Biochemist: The target is a DUF538 domain-containing protein from Pentapetalae.

Target sequence: MSPITPEIRACAEILTGDAICKEKTKSLLKEYDLPDGLLPAEDIEELGYVKDTGFMWVKQKKDIVHKFEKVGKQVSYASEVTGYLEKCKIKKLTGVKSKEVLIWISLTEIYVENPTAEKITMKTPAGISKSFPKSAFEA

Starting minibinder sequence: QLWLVRVEVLDVEDPREVMFEVRRIRRKFAGNKGVADIDFLKEPGNIIVISLILRDVRAMREVLYEVFRTFRSRGYRLRVEILLYHQ

Predicted structure:
């Protein structure tokens, strides 16, 4: 069941158009002190953002797998990605999975300790977390 | 300690049935404290990977039984890899 309800849409800033949505996604991430390459969507159809709650979504044409070459990490992004932005963090993340050893594990939260931190931490539902150089996720 | 289990559902031409059944299995085990996660992802080669994160052997047995019973009865071939993950 998609968390994007009619009530949420009524409260959201909604943008369409790939180029416009890509720029807004980067600027939103930067606004919350997160690396701007964290959500490397390829063909964005719709971006939504609810300022009062920090809830955001990215709808893209299809699921993608992106490899962050600097750290050799493969991350899957579904056609619908949602999460809640707050300073230095995105939480209740859906639609994002990283490949860990032999399986794909959903990421539920991504954060940096503070705006100048050099490391970014990615958390899973099972309590597994890993940190990486933040620069690996900058555009 | 966690058990990471990869179940490959092979030769999947139409993924909709497999995805539907994995979601049903996820719901079936939603309240089981030995089950940390049940998820899936399509991989190249007509494979759907079912990803299981399990806290104990009993939960692993129960989930794998349901997975095998569900997909073998529908004629799918499965491959399984199991890893004990240390934190």
């Amino acid at each position: 069941m998609s968390p994007i309800t009619p009530e949420i849409r009524a409260c959201a800033e909604i943008l369409t158009g790939d180029a416009i949505c890509k720029e807004k996604t980067k600027s939103l991430l930067k606004e919350y002190d997160l690396p701007d390459g964290l959500l490397p969507a390829e063909d964005i159809e719709e971006l939504g953002y609810v300022k009062d709650t920090g809830f955001m979504w990215v709808k893209q044409k299809k699921d993608i797998v992106h490899k962050f070459e600097k750290v050799g990490k493969q991350v899957s992004y579904a056609s619908e990605v949602t999460g809640y932005l707050e300073k230095c963090k995105i939480k209740k993340l859906t639609g994002v999975k990283s490949k860990e050893v032999l399986i794909w594990i959903s990421l539920t939260e991504i954060y940096v300790e503070n705006p100048t931190a050099e490391k970014i931490t990615m958390k899973t539902p099972a309590g597994i977390s890993k940190s990486f150089p933040k620069s690996a996720f900058e555009a | 300690q966690l058990w990471l289990v990869r179940v490959e559902v092979l030769d999947v031409e139409d993924p909709r049935e497999v995805m539907f059944e994995v979601r049903r299995i996820r719901r079936k085990f939603a309240g089981n404290k030995g089950v940390a996660d049940i998820d899936f992802l399509k991989e190249p080669g007509n494979i759907i990977v079912i990803s299981l994160i399990l806290r104990d052997v009993r939960a692993m047995r129960e989930v794998l039984y349901e997975v095998f019973r569900t997909f073998r009865s529908r004629g799918y071939r499965l491959r399984v890899e199991i890893l004990l993950y240390h934190q």

Structural biologist: All structures and binding effects here are computed predictions, not experimental measurements.

Biochemist: How does the binder fare with E to D at position 81 and Y to G at position 85?

Structural biologist: On strand 4, E81 grazes target L102 and Y85 rests against target I128. The mutant scores far below the starting design, our incumbent, and has no reliable placement. Glycine probably costs both packing and strand stability.

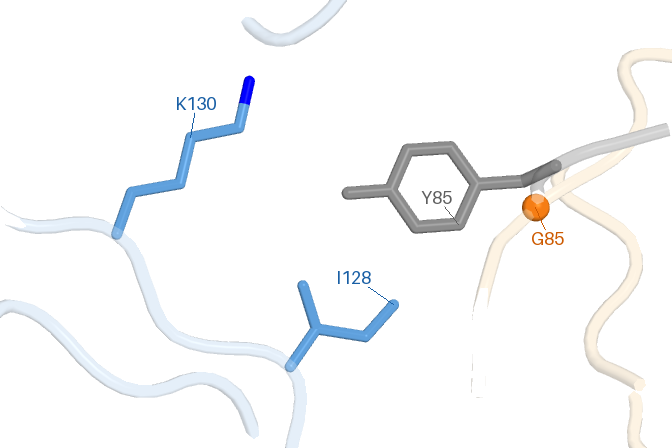
Y to G at position 85 near target I128 and K130, with the old side chain gray, the new orange and target residues blue. The close-ups each come from a single predicted structure, whose polar contacts are dashed; the text counts only contacts that most of the models share.

Biochemist: What about E to Q at position 21 with E to R at position 81?

Structural biologist: Binder E21, in helix 1, makes no lasting contact, while E81 skims target L102. Predicted binding is essentially unchanged. So are the contacts, suggesting that these peripheral charges matter little.

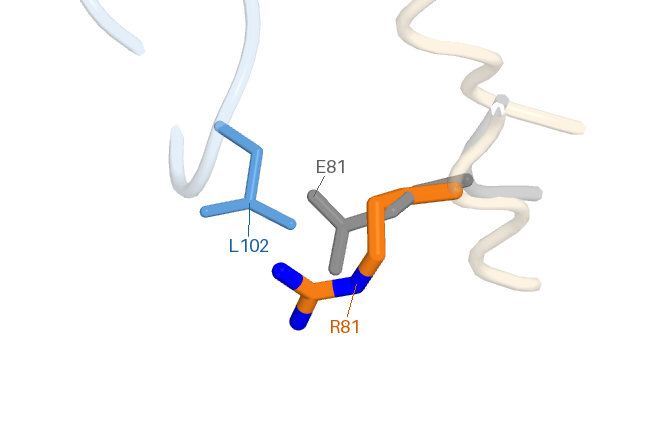
E to R at position 81, beside target L102.

Biochemist: And V to L at position 5 with Y to W at position 85?

Structural biologist: On strand 1, V5 brushes target L102 and I103; Y85 meets target I128. The pair is predicted to weaken binding greatly, leaving no dependable complex. Either larger side chain might fit poorly.

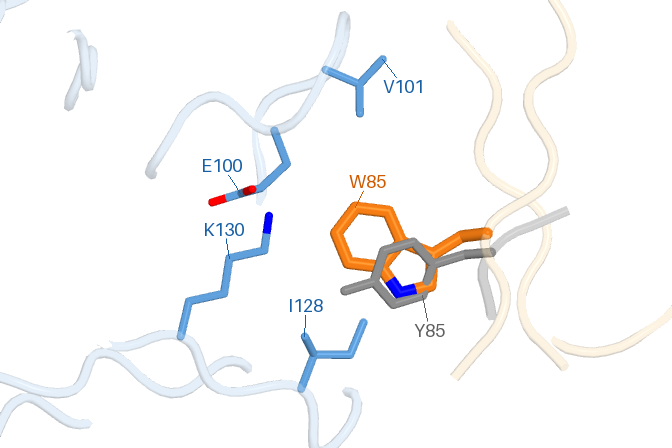
Y to W at position 85, near target V101 and I128.

Biochemist: What happens with L to D at position 4 and Y to E at position 85?

Structural biologist: The originals lie against target I103 and I128, respectively. This scores far below the incumbent. Its placement is uncertain, but burying carboxylates against isoleucines would probably be costly.

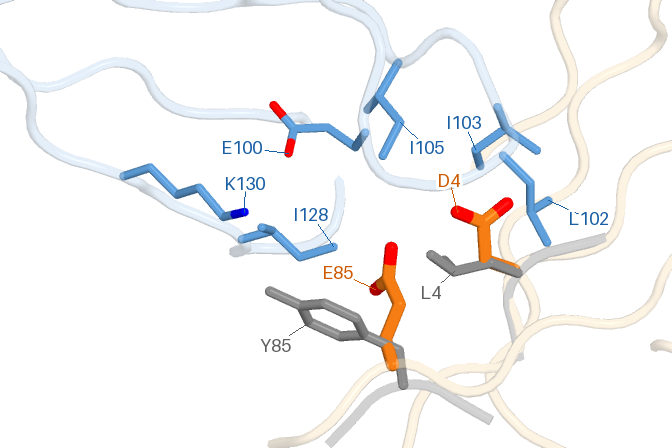
L to D at position 4 and Y to E at position 85, overlaid on the incumbent's pose near target I103 and I128.

Biochemist: How about D to H at position 39 and L to W at position 41?

Structural biologist: On strand 2, D39 forms a salt bridge with target K97 and a hydrogen bond with S106; L41 contacts target S76 and W104. Predicted binding weakens sharply. No clear pose emerges, though losing the charge pair could contribute.

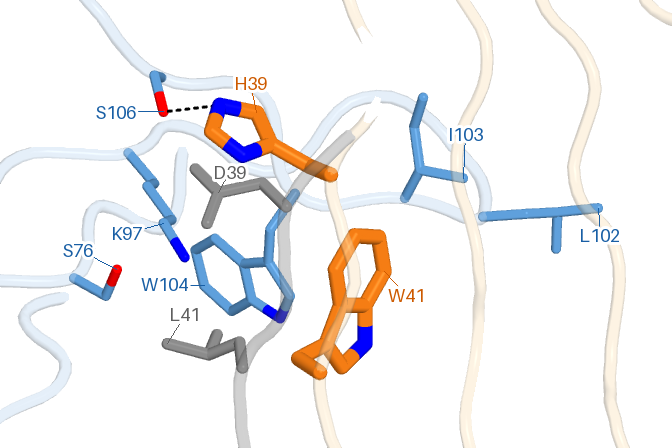
D to H at position 39 and L to W at position 41, near target K97, W104 and S106.

Biochemist: And R to P at position 6 with L to M at position 41?

Structural biologist: Binder R6 leans on target L102 and hydrogen-bonds to its backbone, despite the target's positive K99 nearby. Binder L41 meets target S76 and W104. The mutant scores below the incumbent, without a trustworthy pose. Proline may distort strand 1.

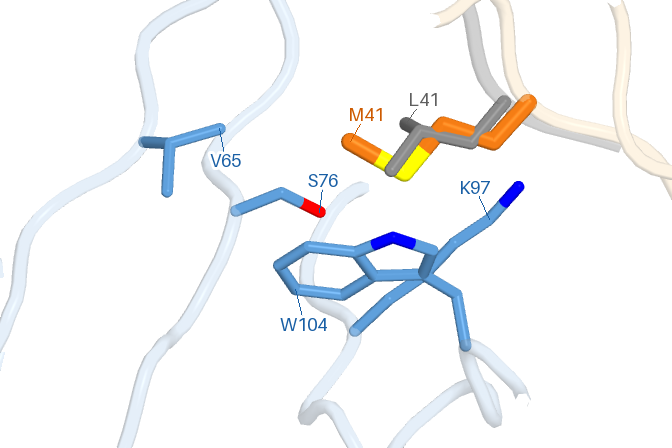
L to M at position 41, near target S76 and W104.

Biochemist: What of V to W at position 5 and L to F at position 41?

Structural biologist: The valine only grazes target L102 and I103, while the leucine sits against S76 and W104. A large loss of binding is predicted, with the arrangement unresolved. Tryptophan might crowd the binder's own fold.

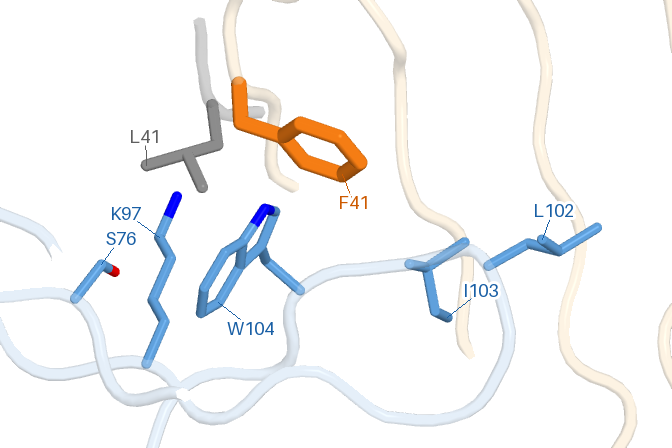
L to F at position 41, near target S76 and W104.

Biochemist: Suppose L to W at position 41 comes with E to L at position 43?

Structural biologist: Both originals touch target W104, E43 through a hydrogen bond, and E43 also pairs with target K99. This falls far below the incumbent. The new contacts are uncertain, but leucine can supply neither polar interaction.

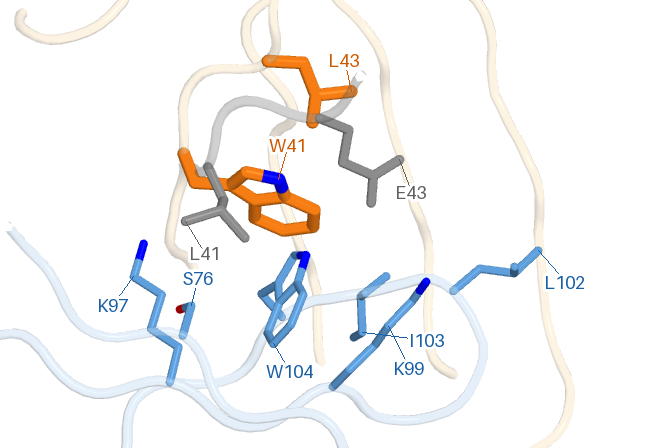
L to W at position 41 and E to L at position 43, near target K99 and W104.

Biochemist: And V to I at position 5 with E to V at position 43?

Structural biologist: Binder V5 is marginal to the interface, whereas E43 engages target K99 and W104. These mutations are predicted to weaken binding greatly. No convincing complex forms, plausibly because the glutamate's interactions are gone.

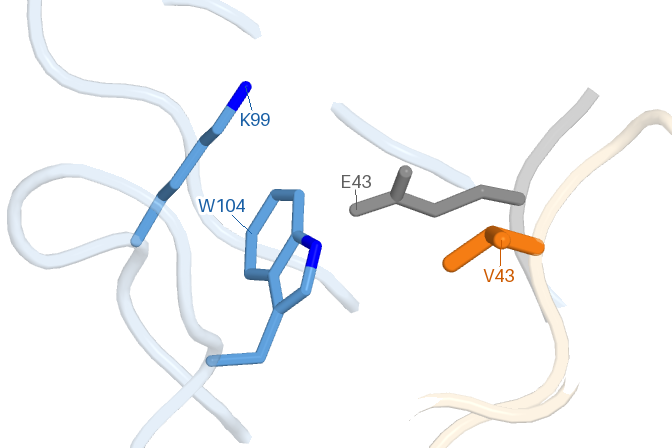
E to V at position 43, beside target K99 and W104.

Biochemist: What about R to K at position 6 and Y to F at position 85?

Structural biologist: The arginine bonds to target L102's backbone, and the tyrosine contacts target I128. The mutant scores far below the incumbent and cannot be placed reliably. Arginine's branched tip or tyrosine's hydroxyl may matter.

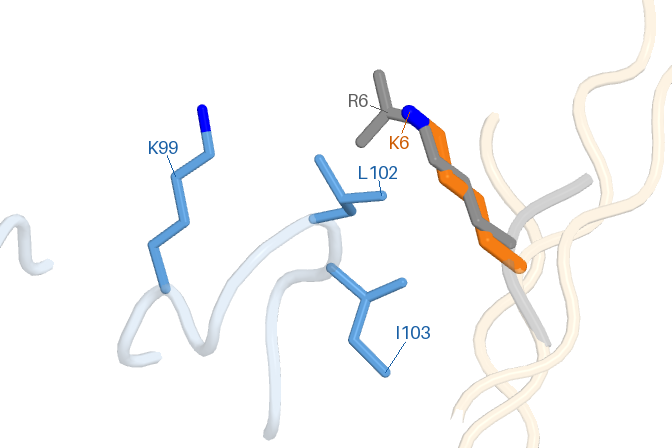
R to K at position 6, near target K99 and L102.

Biochemist: How do L to I at position 2 and E to D at position 43 fare?

Structural biologist: Binder L2 rests on target I128, and E43 reaches target K99 and W104. Predicted binding weakens, with no settled pose. Aspartate may be too short, or isoleucine's branching awkward.

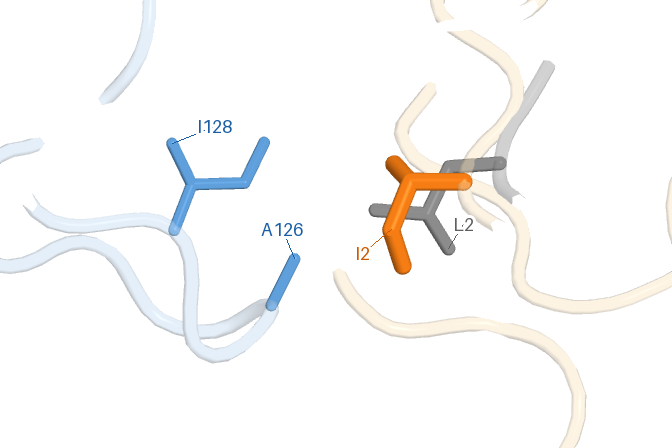
L to I at position 2, beside target A126 and I128.

Biochemist: And A to I at position 36 with I to K at position 53?

Structural biologist: Both originals contact target A126, and I53, on strand 3, also meets target I103 and I105. The result is far below the incumbent. The geometry is uncertain, but lysine probably suits this hydrophobic patch poorly.

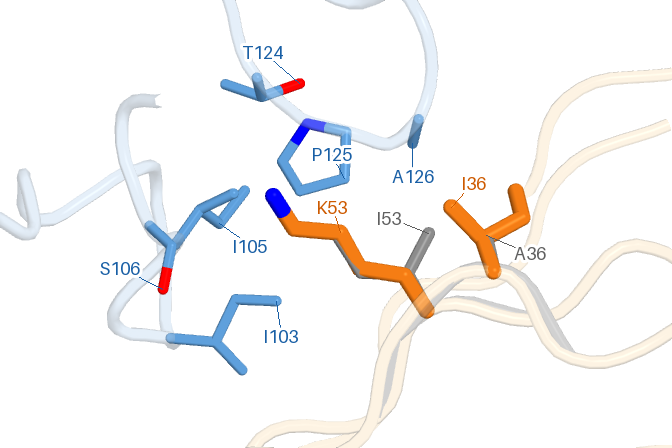
A to I at position 36 and I to K at position 53, overlaid on the incumbent's pose near target I103, I105 and A126.

Biochemist: What about L to Y at position 4 plus L to W at position 41?

Structural biologist: Binder L4 touches target I103, and L41 touches target S76 and W104. Binding is predicted to be much weaker. No reliable pose shows why, though two larger rings could crowd the interface.

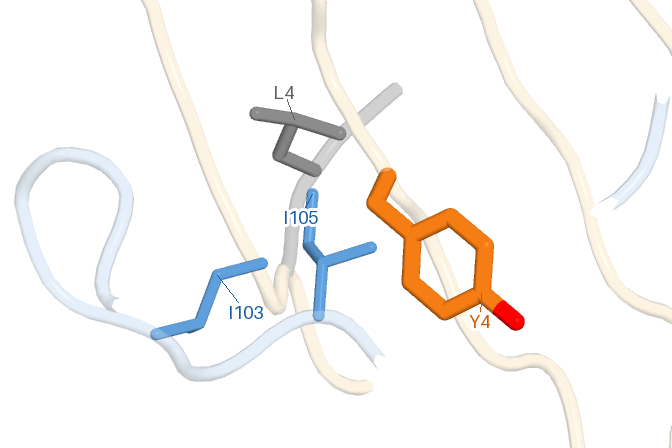
L to Y at position 4, beside target I103 and I105.

Biochemist: And D to Q at position 37 with F to K at position 40?

Structural biologist: These strand 2 residues only brush target P125 and K97, respectively. The mutant scores below the incumbent and lacks a dependable placement. Such faint contacts don't explain the loss.

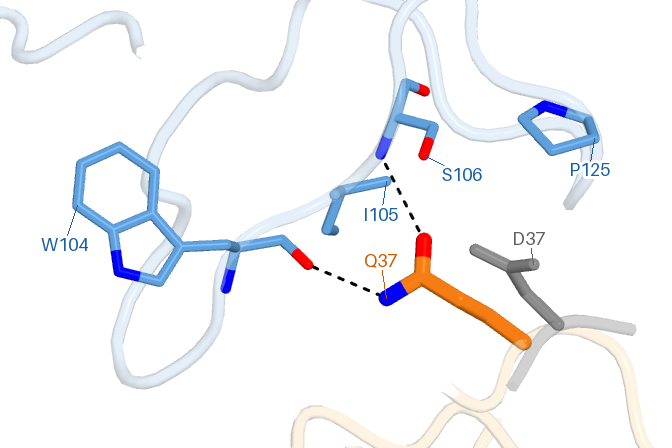
D to Q at position 37, near target S106 and P125.

Biochemist: What happens with I to L at position 53 and E to R at position 81?

Structural biologist: The isoleucine lies against target I103, I105 and A126; the glutamate skims L102. This scores above the incumbent and replaces it. Binder L53 keeps target I105 and A126, while R81 remains peripheral. Binder L2 gains target A126, and D37 gains hydrogen bonds to target S106. Since R81 appeared earlier in a neutral mutant, repacking around L53 seems the likelier cause, though it isn't isolated.

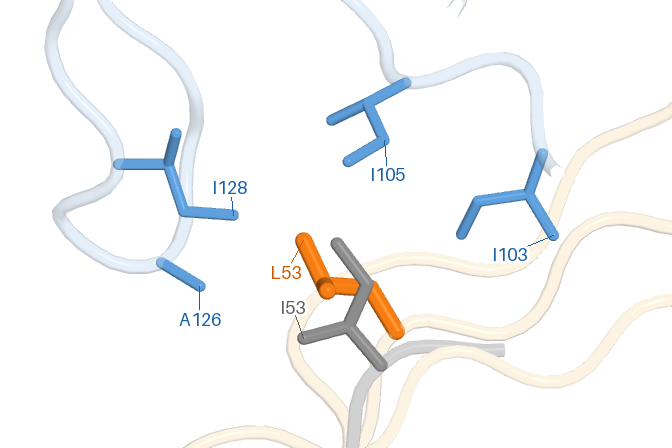
I to L at position 53, near target I103, I105 and A126.

Biochemist: From there, what about D to H at position 37 and L to Y at position 41?

Structural biologist: The aspartate bonds to target S106 and touches P125; the leucine meets target S76 and W104. The mutant scores about level with the incumbent, which stays. Binder H37 merely grazes target I105, while Y41 lies against target W104 and bonds to its backbone. Gains may offset losses, so a ring at 41 can apparently be tolerated.

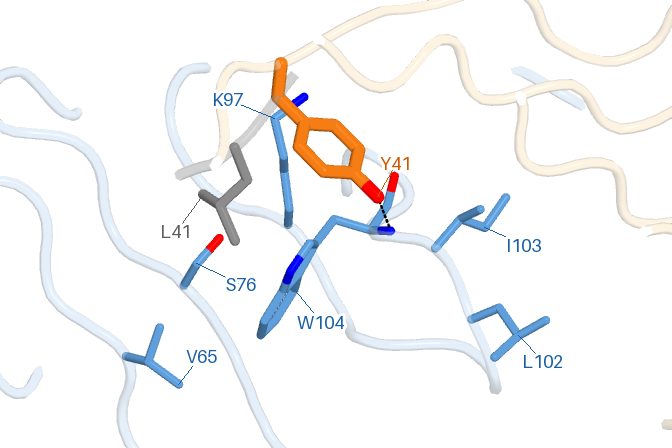
L to Y at position 41, near target S76 and W104.

Biochemist: And L to Y at position 2 with L to V at position 83?

Structural biologist: Binder L2 contacts target A126 and I128; L83, on strand 4, contacts target V101 and L102. The pair is predicted to strengthen binding and is carried forward. Of those target partners, Y2 keeps I128 and V83 keeps L102. Binder L4 gains target L102, but binder D37, L53 and Y85 lose contacts, so the improvement has no obvious explanation.

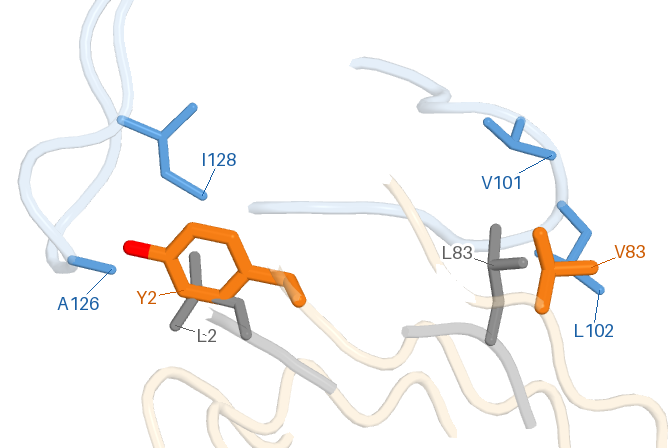
L to Y at position 2 and L to V at position 83, near target V101, L102, A126 and I128.

Biochemist: How about D to Y at position 37 with R to M at position 55?

Structural biologist: Binder D37 now only skims target I105 and S106, and R55, in a loop, brushes target A126. This mutant scores above the incumbent and takes over. Binder Y37 settles against target I105, S106 and P125, hydrogen-bonding to the W104 and S106 backbones and the S106 side chain. Binder M55 makes no lasting contact, and D39 and L53 lose some. Tyrosine's ring and hydroxyl plausibly drive the gain, although methionine may contribute.

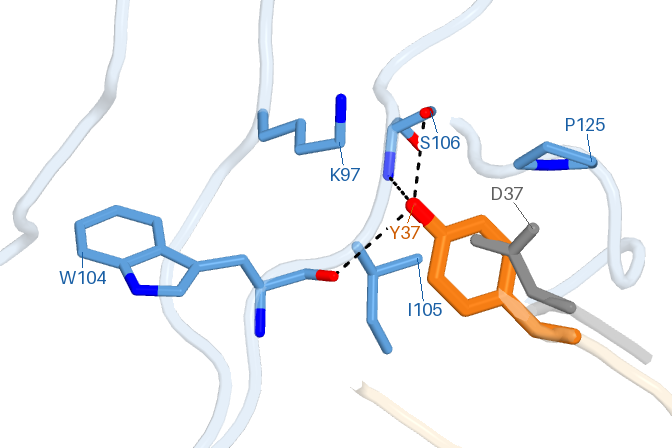
D to Y at position 37, near target W104, I105, S106 and P125.

Biochemist: Which design is best overall?

Structural biologist: That one, carrying Y2, Y37, L53, M55, R81 and V83. It scores far above the start, with a confidently predicted interface.

Final sequence: QYWLVRVEVLDVEDPREVMFEVRRIRRKFAGNKGVAYIDFLKEPGNIIVISLLLMDVRAMREVLYEVFRTFRSRGYRLRVRIVLYHQ

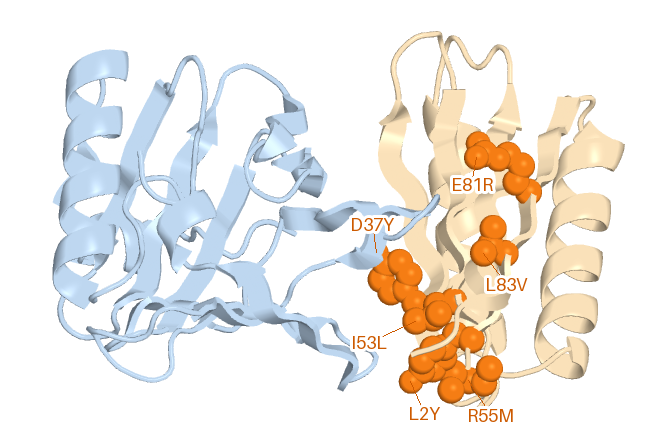
The final complex, with the target pale blue, the binder pale orange and side chains that differ from the start as orange spheres.

Biochemist: So what does this target want from a binder?

Structural biologist: The predictions favor a sheet that covers the target's hydrophobic V101, L102, I103 and I128, using aliphatic side chains at binder positions 4 and 83 and tyrosines at 2 and 85. Hydrogen bonds to the target backbone come from binder R6, Y37 and S51. Acidic residues suit 39, paired with target K97, and 43, bonded to target W104. Leucine fits at 41 and 53.

They disfavor charges at 4 or 53, proline in strand 1, tryptophan at 41, and replacing binder R6, D39, E43 or Y85. Because every mutation comes with a partner, these preferences for single positions remain inferences.